The target is an EthD domain-containing protein from Sphingomonadaceae. Its binding site combines a largely hydrophobic stretch of β-strands with the helices alongside, and has polar and charged residues at the rim.

Target sequence: MLKAVVLLRRKNDLTVDQFIDHYENRHVPLVREVLPTIGRYVRNYLDHTSVSAGRQEGDAPTPYFDVITELWFEDDAAYQAFVAALSDPEVSRRLQEDEERFLDRSIVQTYPVREYVA

Starting binder, a helical minibinder of 67 residues: MSLIAAALAMLSNEDVSDAVLEAAIRLLKSFLRQNEDSTNPDEQVMIAAAKRRLKRLERERERRRSQ

Here is the predicted structure of the unmutated complex.
């Protein structure tokens, strides 16, 4: 079972609302079209207005990331199909072009995940 | 780009089947071919990492074939 998280920052000329709109209504449909074997595809948009009560006395710092995106594959076959689709230059081109519309591509972090559930 | 990075990150933490190893090698070669003329500094960092990863995977493939 394979899982990764991707930490992304919005392009600096977008508001949070514009970022979410593009991600959910343009990028997600594209990803589902060209990479159909992702089992769970979850966007966790960080709410930076939610500051601990002890830190309410000044402007919050500019957030480093706007979203934590989860990718999960049910089995090796789903992962292999995902990798095969990404190997198609046209698929890769379409994804890269769309990423350039809404992401700060200099700020991307990716981690494999070992998930523990109680 | 972020999705390719995610795919490669998942490989580094698991023993992989021959089929997964071959798929990863194909992905890396495709990525390097598509970006061979890149001058973007962030892309160049990723290209260097992909070249190192490809060499490791090709050595592993050869090791398996020698078994």
């Amino acid at each position: 079972m394979l899982k990764a998280v991707v930490l992304l920052r919005r392009k600096n000329d977008l508001t949070v609302d514009q970022f979410i709109d593009h991600y959910e209504n343009r990028h997600v449909p594209l990803v589902r079209e060209v990479l159909p074997t992702i089992g769970r595809y979850v966007r966790n948009y960080l709410d930076h207005t939610s500051v601990s009560a002890g830190r309410q006395e000044g402007d919050a710092p500019t957030p480093y990331f706007d979203v934590i995106t989860e990718l999960w594959f049910e089995d090796d076959a789903a992962y292999q199909a995902f990798v095969a689709a990404l190997s198609d230059p046209e698929v890769s081109r379409r994804l890269q072009e769309d990423e350039e519309r809404f992401l700060d591509r200099s700020i991307v972090q990716t981690y494999p995940v070992r998930e523990y559930v109680a | 780009m972020s999705l390719i990075a995610a795919a490669l990150a998942m490989l580094s933490n698991e023993d992989v089947s021959d089929a997964v190893l071959e798929a990863a090698i194909r992905l890396l070669k495709s990525f390097l071919r598509q970006n061979e003329d890149s001058t973007n500094p962030d892309e160049q960092v990723m290209i260097a990492a992909a070249k190192r990863r490809l060499k490791r995977l090709e050595r592993e493939r050869e090791r398996r074939r020698s078994q």

All structures and binding outcomes described here are computed, and none has been measured. In the starting model, the binder's first helix lies against target Ala4, Leu71, Tyr79, Phe82 and Leu86, and its second runs along target Gln80, Val83 and Ser87. Each trial alters the incumbent, the best design so far, and is judged against it. Swaps always refer to the binder, and the residues they contact belong to the target.

Trial 1 is M1S/L3M. Binder Met1 makes a backbone hydrogen bond to Glu99, and Leu3 rests against Leu71, Leu86 and Leu95. The change is predicted to help binding, and the variant becomes the incumbent. Ser1 only grazes the target, while Met3 keeps Leu71 and Leu86 and adds Val31, Leu35, Tyr41 and Phe82. A long, flexible side chain probably fills this hydrophobic pocket better, although the two swaps are not tested separately.

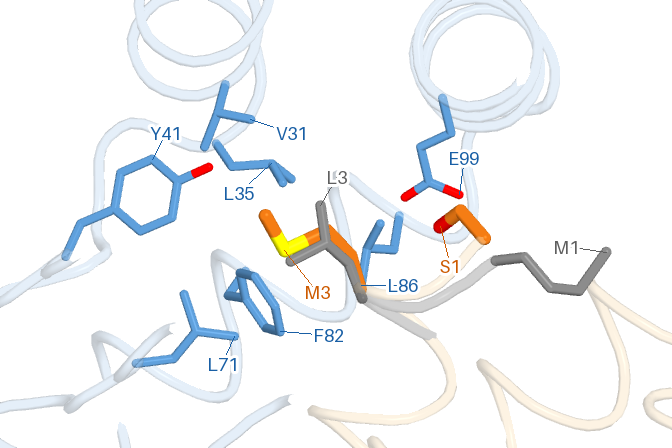
M1S/L3M near target Val31, Leu35, Tyr41, Phe82 and Glu99, with old side chains in gray, new ones in orange and target residues in blue. Only one of the repeated predictions is pictured each time, with dashes for its possible hydrogen bonds; some don't hold up in repeat predictions, and the text doesn't count them.

Trial 2 is S2I/A7L. Binder Ser2 hydrogen-bonds to Glu99, and Ala7 sits against Tyr79 and Phe82, with a backbone hydrogen bond to the tyrosine. In the model, this variant may well bind far less tightly than the incumbent. Ile2 gains Leu8 and Leu103, but Leu7 lies against Phe82 and Val83 and loses Tyr79. Leucine may be too bulky where the helix approaches the target so closely.

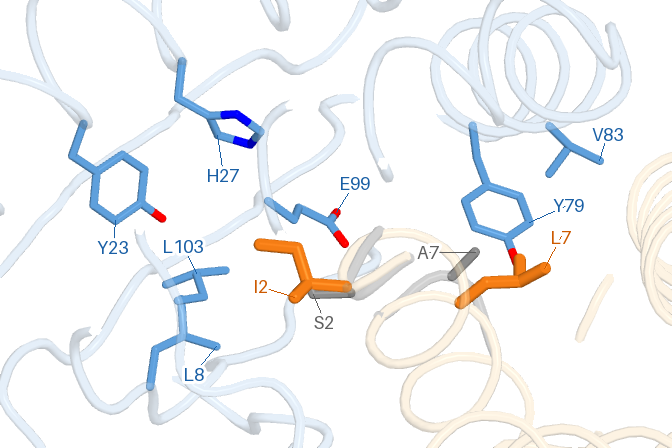
S2I/A7L with target Leu8, Tyr79, Val83, Glu99 and Leu103.

Trial 3 is S2I/D42F. Binder Ser2 has its hydrogen bonds to Glu99, and Asp42, in the third helix, only brushes Ser106. The pair seems to enhance predicted affinity and is carried forward. Ile2 keeps the backbone bond to Glu99 and lies against Leu8 and Val108, while Phe42 remains marginal. Hydrophobic burial at position 2 is the likelier source of the gain, which also points to A7L as the liability in trial 2.

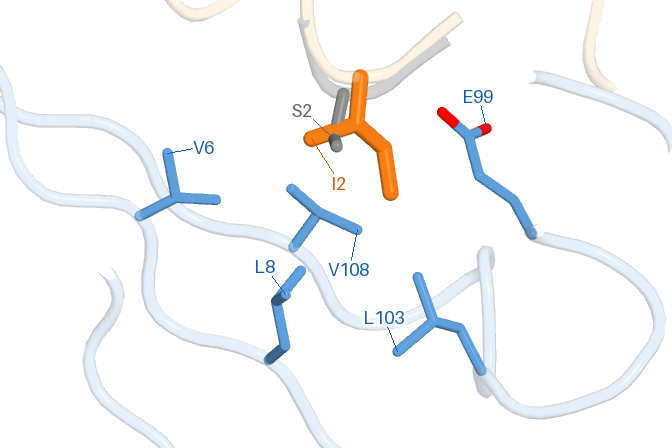
S2I with target Val6, Leu8, Glu99, Leu103 and Val108.

Trial 4 is A6V/L27A. Binder Ala6 lightly touches Ala4, Val6, Leu71 and Thr110, and Leu27 covers Val83 and Leu86. Computed affinity relative to the incumbent falls sharply. The new valine meets Phe82 and Thr110, but binder Ala7 loses Phe82 and Met3 loses Tyr41, while Ala27 gives up Val83. A β-branched side chain may displace the first helix, and the shorter residue 27 probably buries less surface.

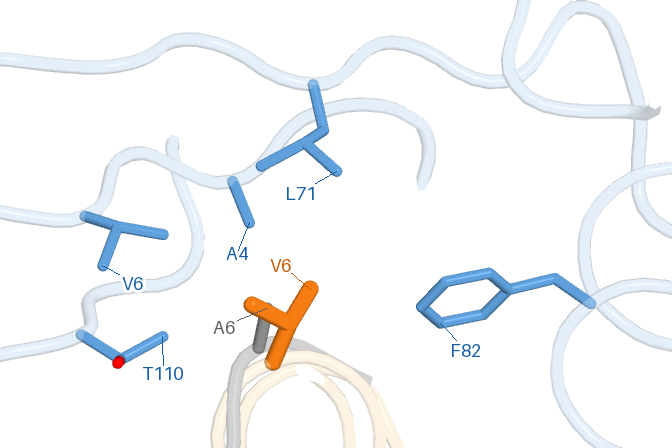
A6V with target Ala4, Val6, Leu71, Phe82 and Thr110.

Trial 5 is A5K/V20T. Binder Ala5 has slight contact with Thr110, and Val20 nestles against Leu2, Asp76 and Tyr79. The change is predicted to hurt binding badly. Lys5 reaches Val108, while Thr20 leaves all of valine's partners to hydrogen-bond with Gln80, and binder Ser17 loses its bond to Asp76. The new polar contact may be poor compensation for that packing, though the lysine could share the blame.

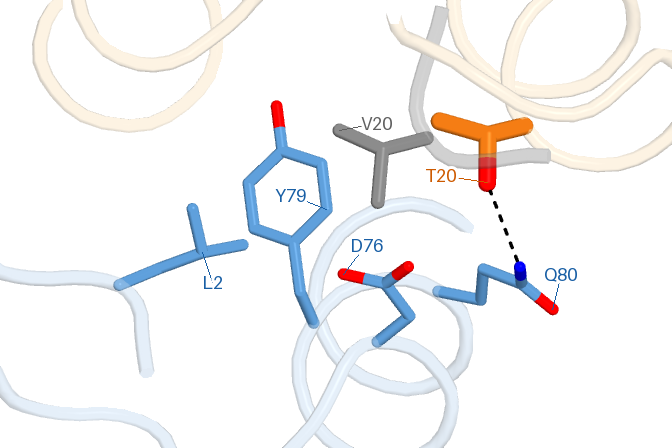
V20T with target Leu2, Asp76, Tyr79 and Gln80.

Trial 6 is A19S/V20T. Binder Ala19 skims Gln80, beside Val20 on its patch of Leu2, Asp76 and Tyr79. The variant is expected to bind less tightly than the incumbent. Both new hydroxyl-bearing residues hydrogen-bond to Gln80, and Thr20 retains Tyr79, but the bond from binder Ser17 to Asp76 is again missing. Hydrogen bonds at an exposed rim compete with water and probably earn little.

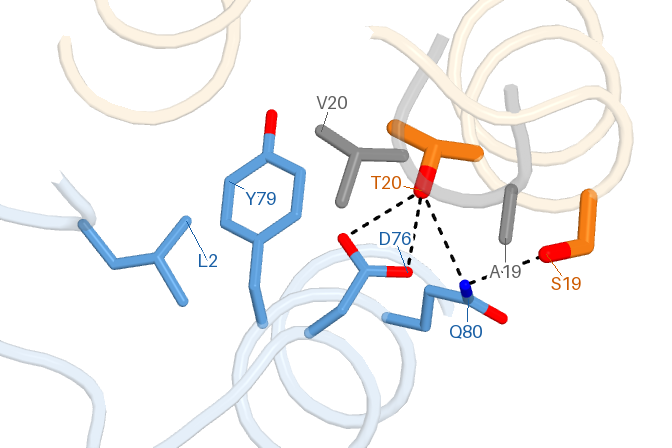
A19S/V20T with target Leu2, Asp76, Tyr79 and Gln80.

Trial 7 is I2K/S17T. Binder Ile2 contacts Leu8, Glu99 and Val108, and Ser17, in the loop after the first helix, hydrogen-bonds to Asp76. The pair seems to diminish predicted affinity greatly. Lys2 forms a salt bridge with Glu99 and a hydrogen bond with His27 but leaves Val108, while Thr17 keeps the Asp76 bond. The cost of partly burying a charge near Leu8 and Leu103 may outweigh those polar gains.

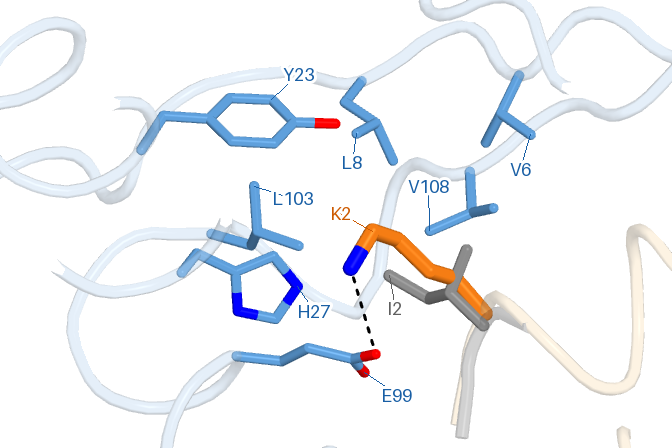
I2K with target Leu8, His27, Glu99, Leu103 and Val108.

Trial 8 is S1Y/M10Y. Binder Ser1 sits loosely near Leu95, Gln96 and Glu99, whereas Met10 spreads across Leu2, Lys3, Ala4, Leu71, Phe73 and Tyr79. Modelled affinity drops well below the incumbent's. Tyr1 offers a backbone hydrogen bond to Glu99, and Tyr10 holds only Leu2, Phe73 and Tyr79. A rigid ring probably cannot follow the strand surface as methionine does.

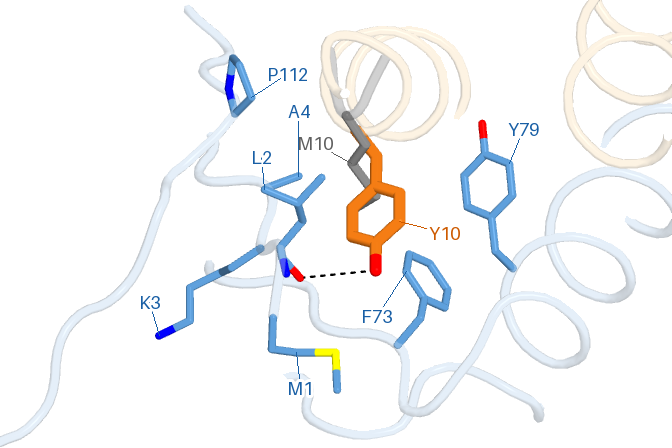
M10Y with target Leu2, Lys3, Ala4, Phe73 and Tyr79.

Trial 9 is S17T/V20T. Binder Ser17 and Val20 both engage Asp76, the valine also touching Leu2 and Tyr79. The change is predicted to hurt binding. Both threonines end up by Gln80, the Asp76 hydrogen bond disappears, and binder Ala23 loses Val83. The start of the second helix appears to sit less well with threonine at position 20, despite its similarity in shape to valine.

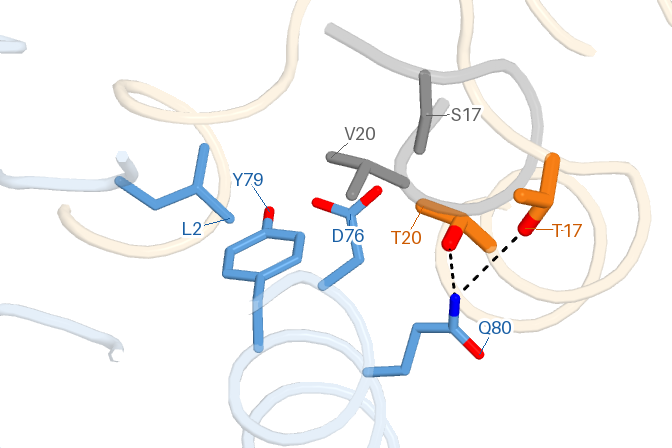
S17T/V20T with target Leu2, Asp76, Tyr79 and Gln80.

Trial 10 is A6V/L11M. Binder Ala6 faces the strands around Leu71 and Thr110 with little contact, and Leu11 just reaches Tyr79. By prediction, the variant may well bind much less tightly than the incumbent. Met11 adds Val83 and a backbone hydrogen bond to Tyr79, and the new valine meets Phe82 and Thr110. However, binder Ile4 loses Leu86 and Ala7 loses Phe82, again suggesting an unsettled first helix.

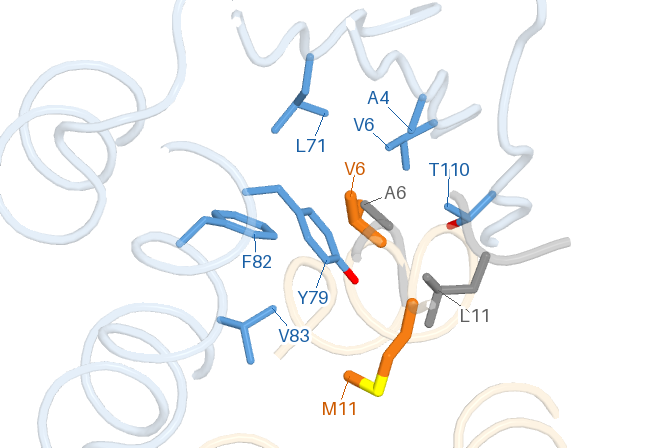
A6V/L11M with target Leu71, Tyr79, Phe82, Val83 and Thr110.

Trial 11 is A5L/V20W. Binder Ala5 is at the fringe of Thr110, and Val20 occupies the patch formed by Leu2, Asp76 and Tyr79. The pair seems to diminish computed affinity markedly. Leu5 finds little to touch. Trp20 lies on Tyr79 and hydrogen-bonds to Asp76, but binder Ser17 and Ser30 lose their bonds to Asp76 and Ser87. The large indole may shift the second helix.

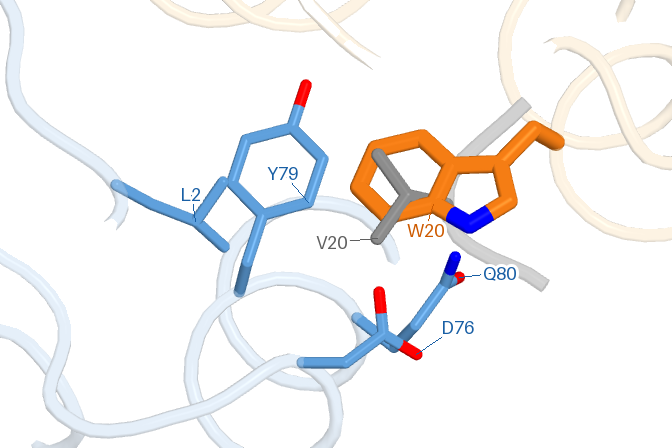
V20W with target Leu2, Asp76, Tyr79 and Gln80.

Trial 12 is L11V/V20A. Binder Leu11 makes glancing contact with Tyr79, which Val20 touches along with Leu2 and Asp76. Predicted affinity falls steeply relative to the incumbent. Both smaller residues contact Tyr79, but Ala20 reaches neither Leu2 nor Asp76. Shortening both side chains plausibly leaves this end of the interface underfilled.

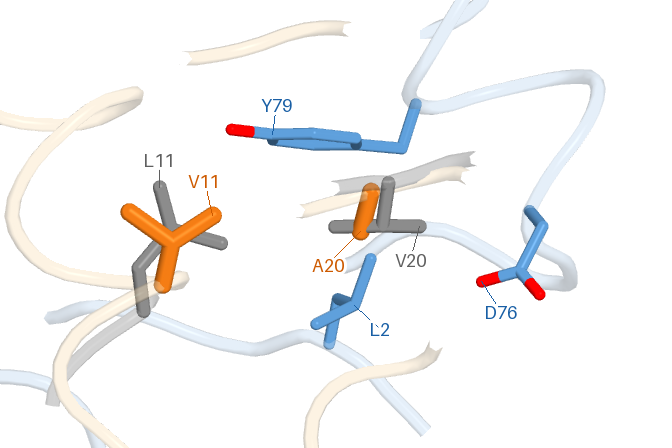
L11V/V20A with target Leu2, Asp76 and Tyr79.

Trial 13 is M3R/A5Y. Binder Met3 fills the pocket lined by Val31, Leu35, Tyr41, Leu71, Phe82 and Leu86, and Ala5 lies near Thr110. The change is predicted to hurt binding severely. The variant cannot be placed reliably on the target, so its contacts are unknown. Forcing arginine's charge into a hydrophobic pocket is a likely cause, although the tyrosine may contribute.

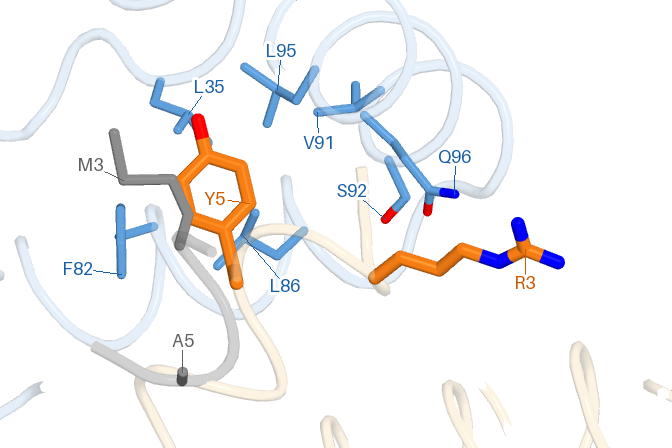
M3R/A5Y laid onto the incumbent's pose, with target Leu35, Phe82, Leu86 and Leu95.

Trial 14 is S1D/E43K. Binder Ser1 and Glu43 each touch Gln96 only lightly, and the serine also borders Leu95 and Glu99. The variant is expected to bind about as tightly as the incumbent, which is retained. Asp1 forms a salt bridge with Arg105 and Lys43 stays peripheral, while binder Ile2 loses Leu8 and its backbone bond to Glu99. The gain and losses may simply cancel.

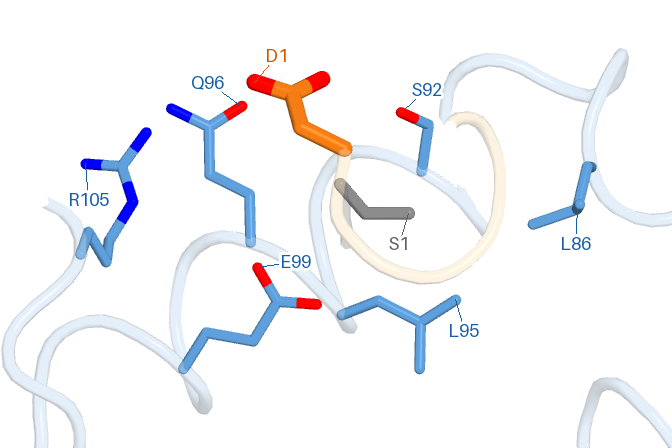
S1D with target Leu95, Gln96, Glu99 and Arg105.

Trial 15 is S1A/M3I. Binder Ser1 has only loose contacts around Glu99, while Met3 extends into its pocket as far as Val31, Tyr41 and Leu71. The pair seems to diminish modelled affinity considerably. Ala1 makes a backbone hydrogen bond to Glu99. Ile3 touches Leu35, Phe82, Leu86 and Leu95 but misses Val31, Tyr41 and Leu71, suggesting that the pocket needs reach as well as hydrophobicity.

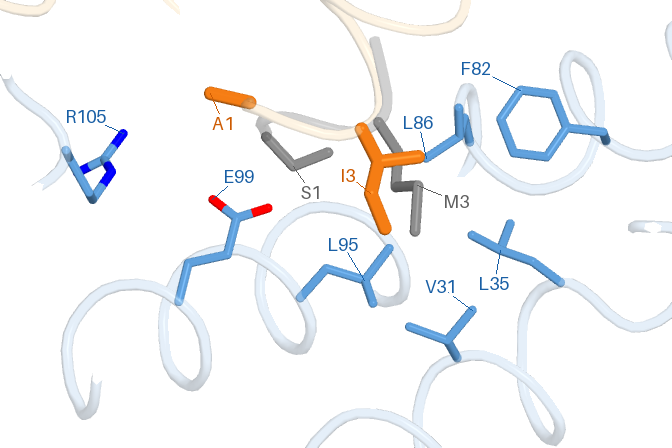
S1A/M3I with target Val31, Leu35, Phe82, Leu86, Leu95 and Glu99.

Trial 16 is A6V/V20T. Binder Ala6 skirts Ala4, Val6, Leu71 and Thr110, and Val20 rests on Leu2, Asp76 and Tyr79. Computed affinity relative to the incumbent falls. The valine at position 6 contacts Leu71, Phe82 and Thr110, but binder Ile4 loses Leu86, Met10 loses Leu71, and Thr20 keeps only Tyr79. As before, valine's local gains seem to come at its neighbors' expense, though either swap could account for the decline.

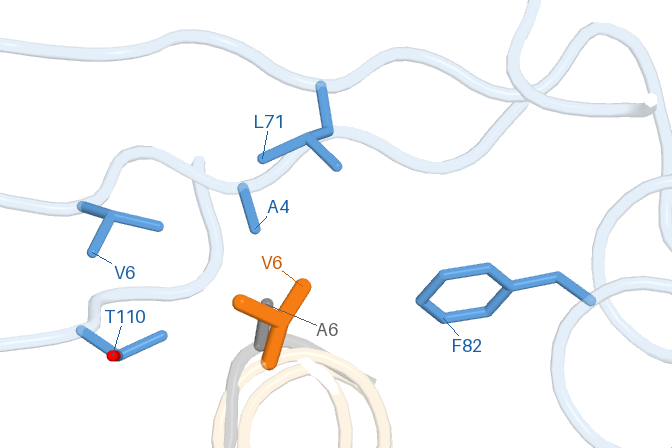
A6V with target Ala4, Val6, Leu71, Phe82 and Thr110.

Trial 17 is A6M/L27M. Binder Ala6 has only slight contact with the strands, and Leu27 lies on Val83 and Leu86. The change is predicted to help binding, and the variant becomes the incumbent. Met6 extends over Ala4, Val5, Val6, Leu71 and Thr110, and Met27 adds Ser87 to leucine's partners. Unlike valine, an unbranched chain can probably reach the strands without crowding the helix, but neither methionine can be credited alone.

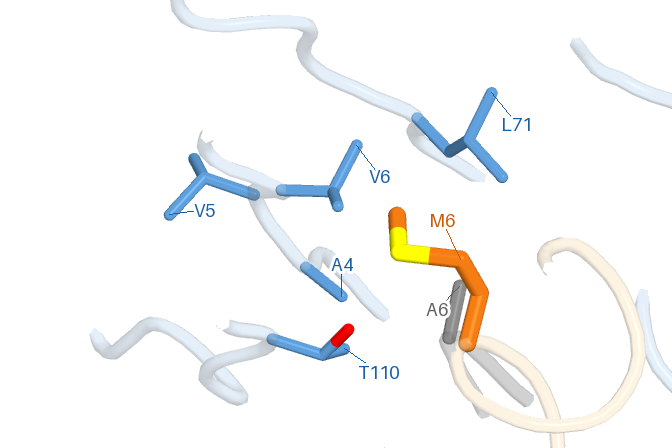
A6M with target Ala4, Val5, Val6, Leu71 and Thr110.

Trial 18 is M27A/N35W. Binder Met27 spans Val83, Leu86 and Ser87, and Asn35 brushes Gln96. In the model, the variant may well bind far less tightly than the incumbent. Ala27 keeps only Val83, Trp35 finds no stable partner, and binder Gln34 loses its hydrogen bond to the Pro89 backbone. Together with trial 4, this suggests that position 27 needs a sizeable side chain.

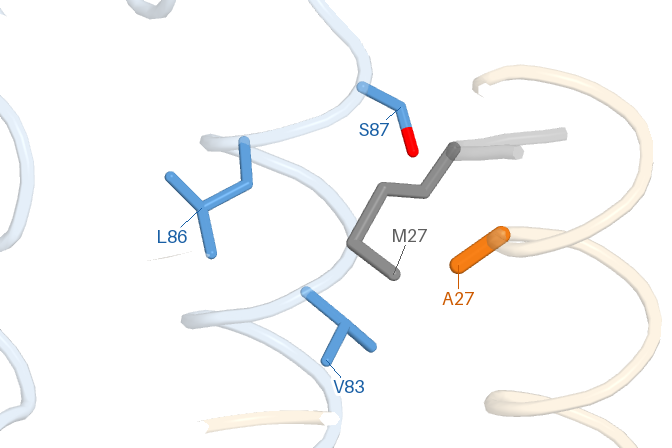
M27A with target Val83, Leu86 and Ser87.

Trial 19 is A23V/N35W. Binder Ala23 sits against Val83 and Ala84, and Asn35 lies at the edge of Gln96. The pair seems to diminish predicted affinity substantially. Val23 keeps the same partners and Trp35 leans on Gln96, while binder Ser1 loses Gln96 and Ser17 loses Asp76. These modest changes do not explain so large a drop, and either swap could be responsible.

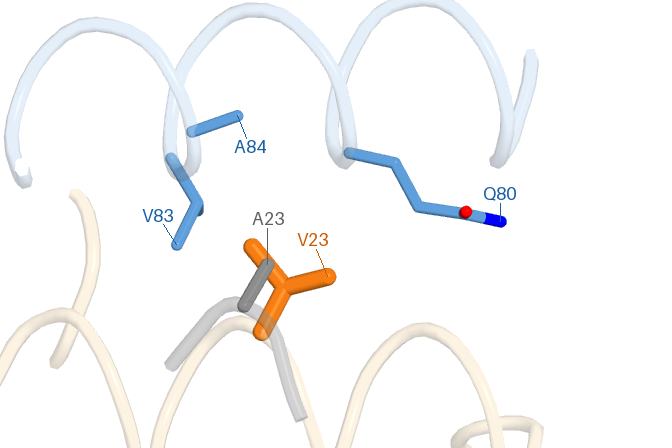
A23V with target Gln80, Val83 and Ala84.

The best design overall is that of trial 17, carrying M1S/S2I/L3M/A6M/L27M/D42F. It is predicted to bind far better than the starting design, and its interface is modelled with confidence.

Final sequence: SIMIAMALAMLSNEDVSDAVLEAAIRMLKSFLRQNEDSTNPFEQVMIAAAKRRLKRLERERERRRSQ

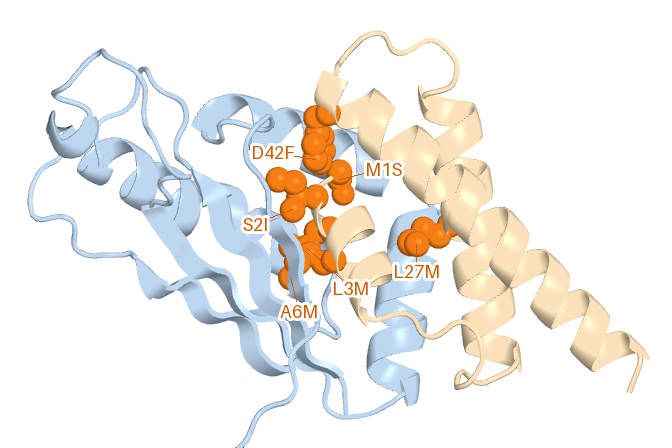
The whole final complex, with the target in pale blue, the binder in pale orange and side chains that differ from the start as orange spheres.

The predictions favor a binder whose first helix lays long, flexible hydrophobic side chains into the site, although paired swaps leave individual contributions uncertain. Methionine suits binder position 3, in the pocket of target Val31, Leu35, Tyr41 and Leu71, and positions 6 and 10, over the strands around target Ala4. Isoleucine at position 2 covers target Leu8 and Val108, while a small alanine at position 7 allows close approach to target Tyr79 and Phe82. On the second helix, the models favor valine at position 20 against target Tyr79, alanine at 23, and methionine at 27 across target Val83, Leu86 and Ser87. Binder Ser17, Ser30 and Gln34 supply hydrogen bonds at the rim, and in the final model Phe42 rests on target Arg105 and Val108.

The predictions disfavor variants with charge at binder positions 2 or 3, β-branching at 3 or 6, larger residues at 5 or 7, tyrosine at 10, alanine at 27 or tryptophan at 35, and every tested replacement of Val20. Extra hydrogen bonds or salt bridges are not predicted to make up for lost hydrophobic fit.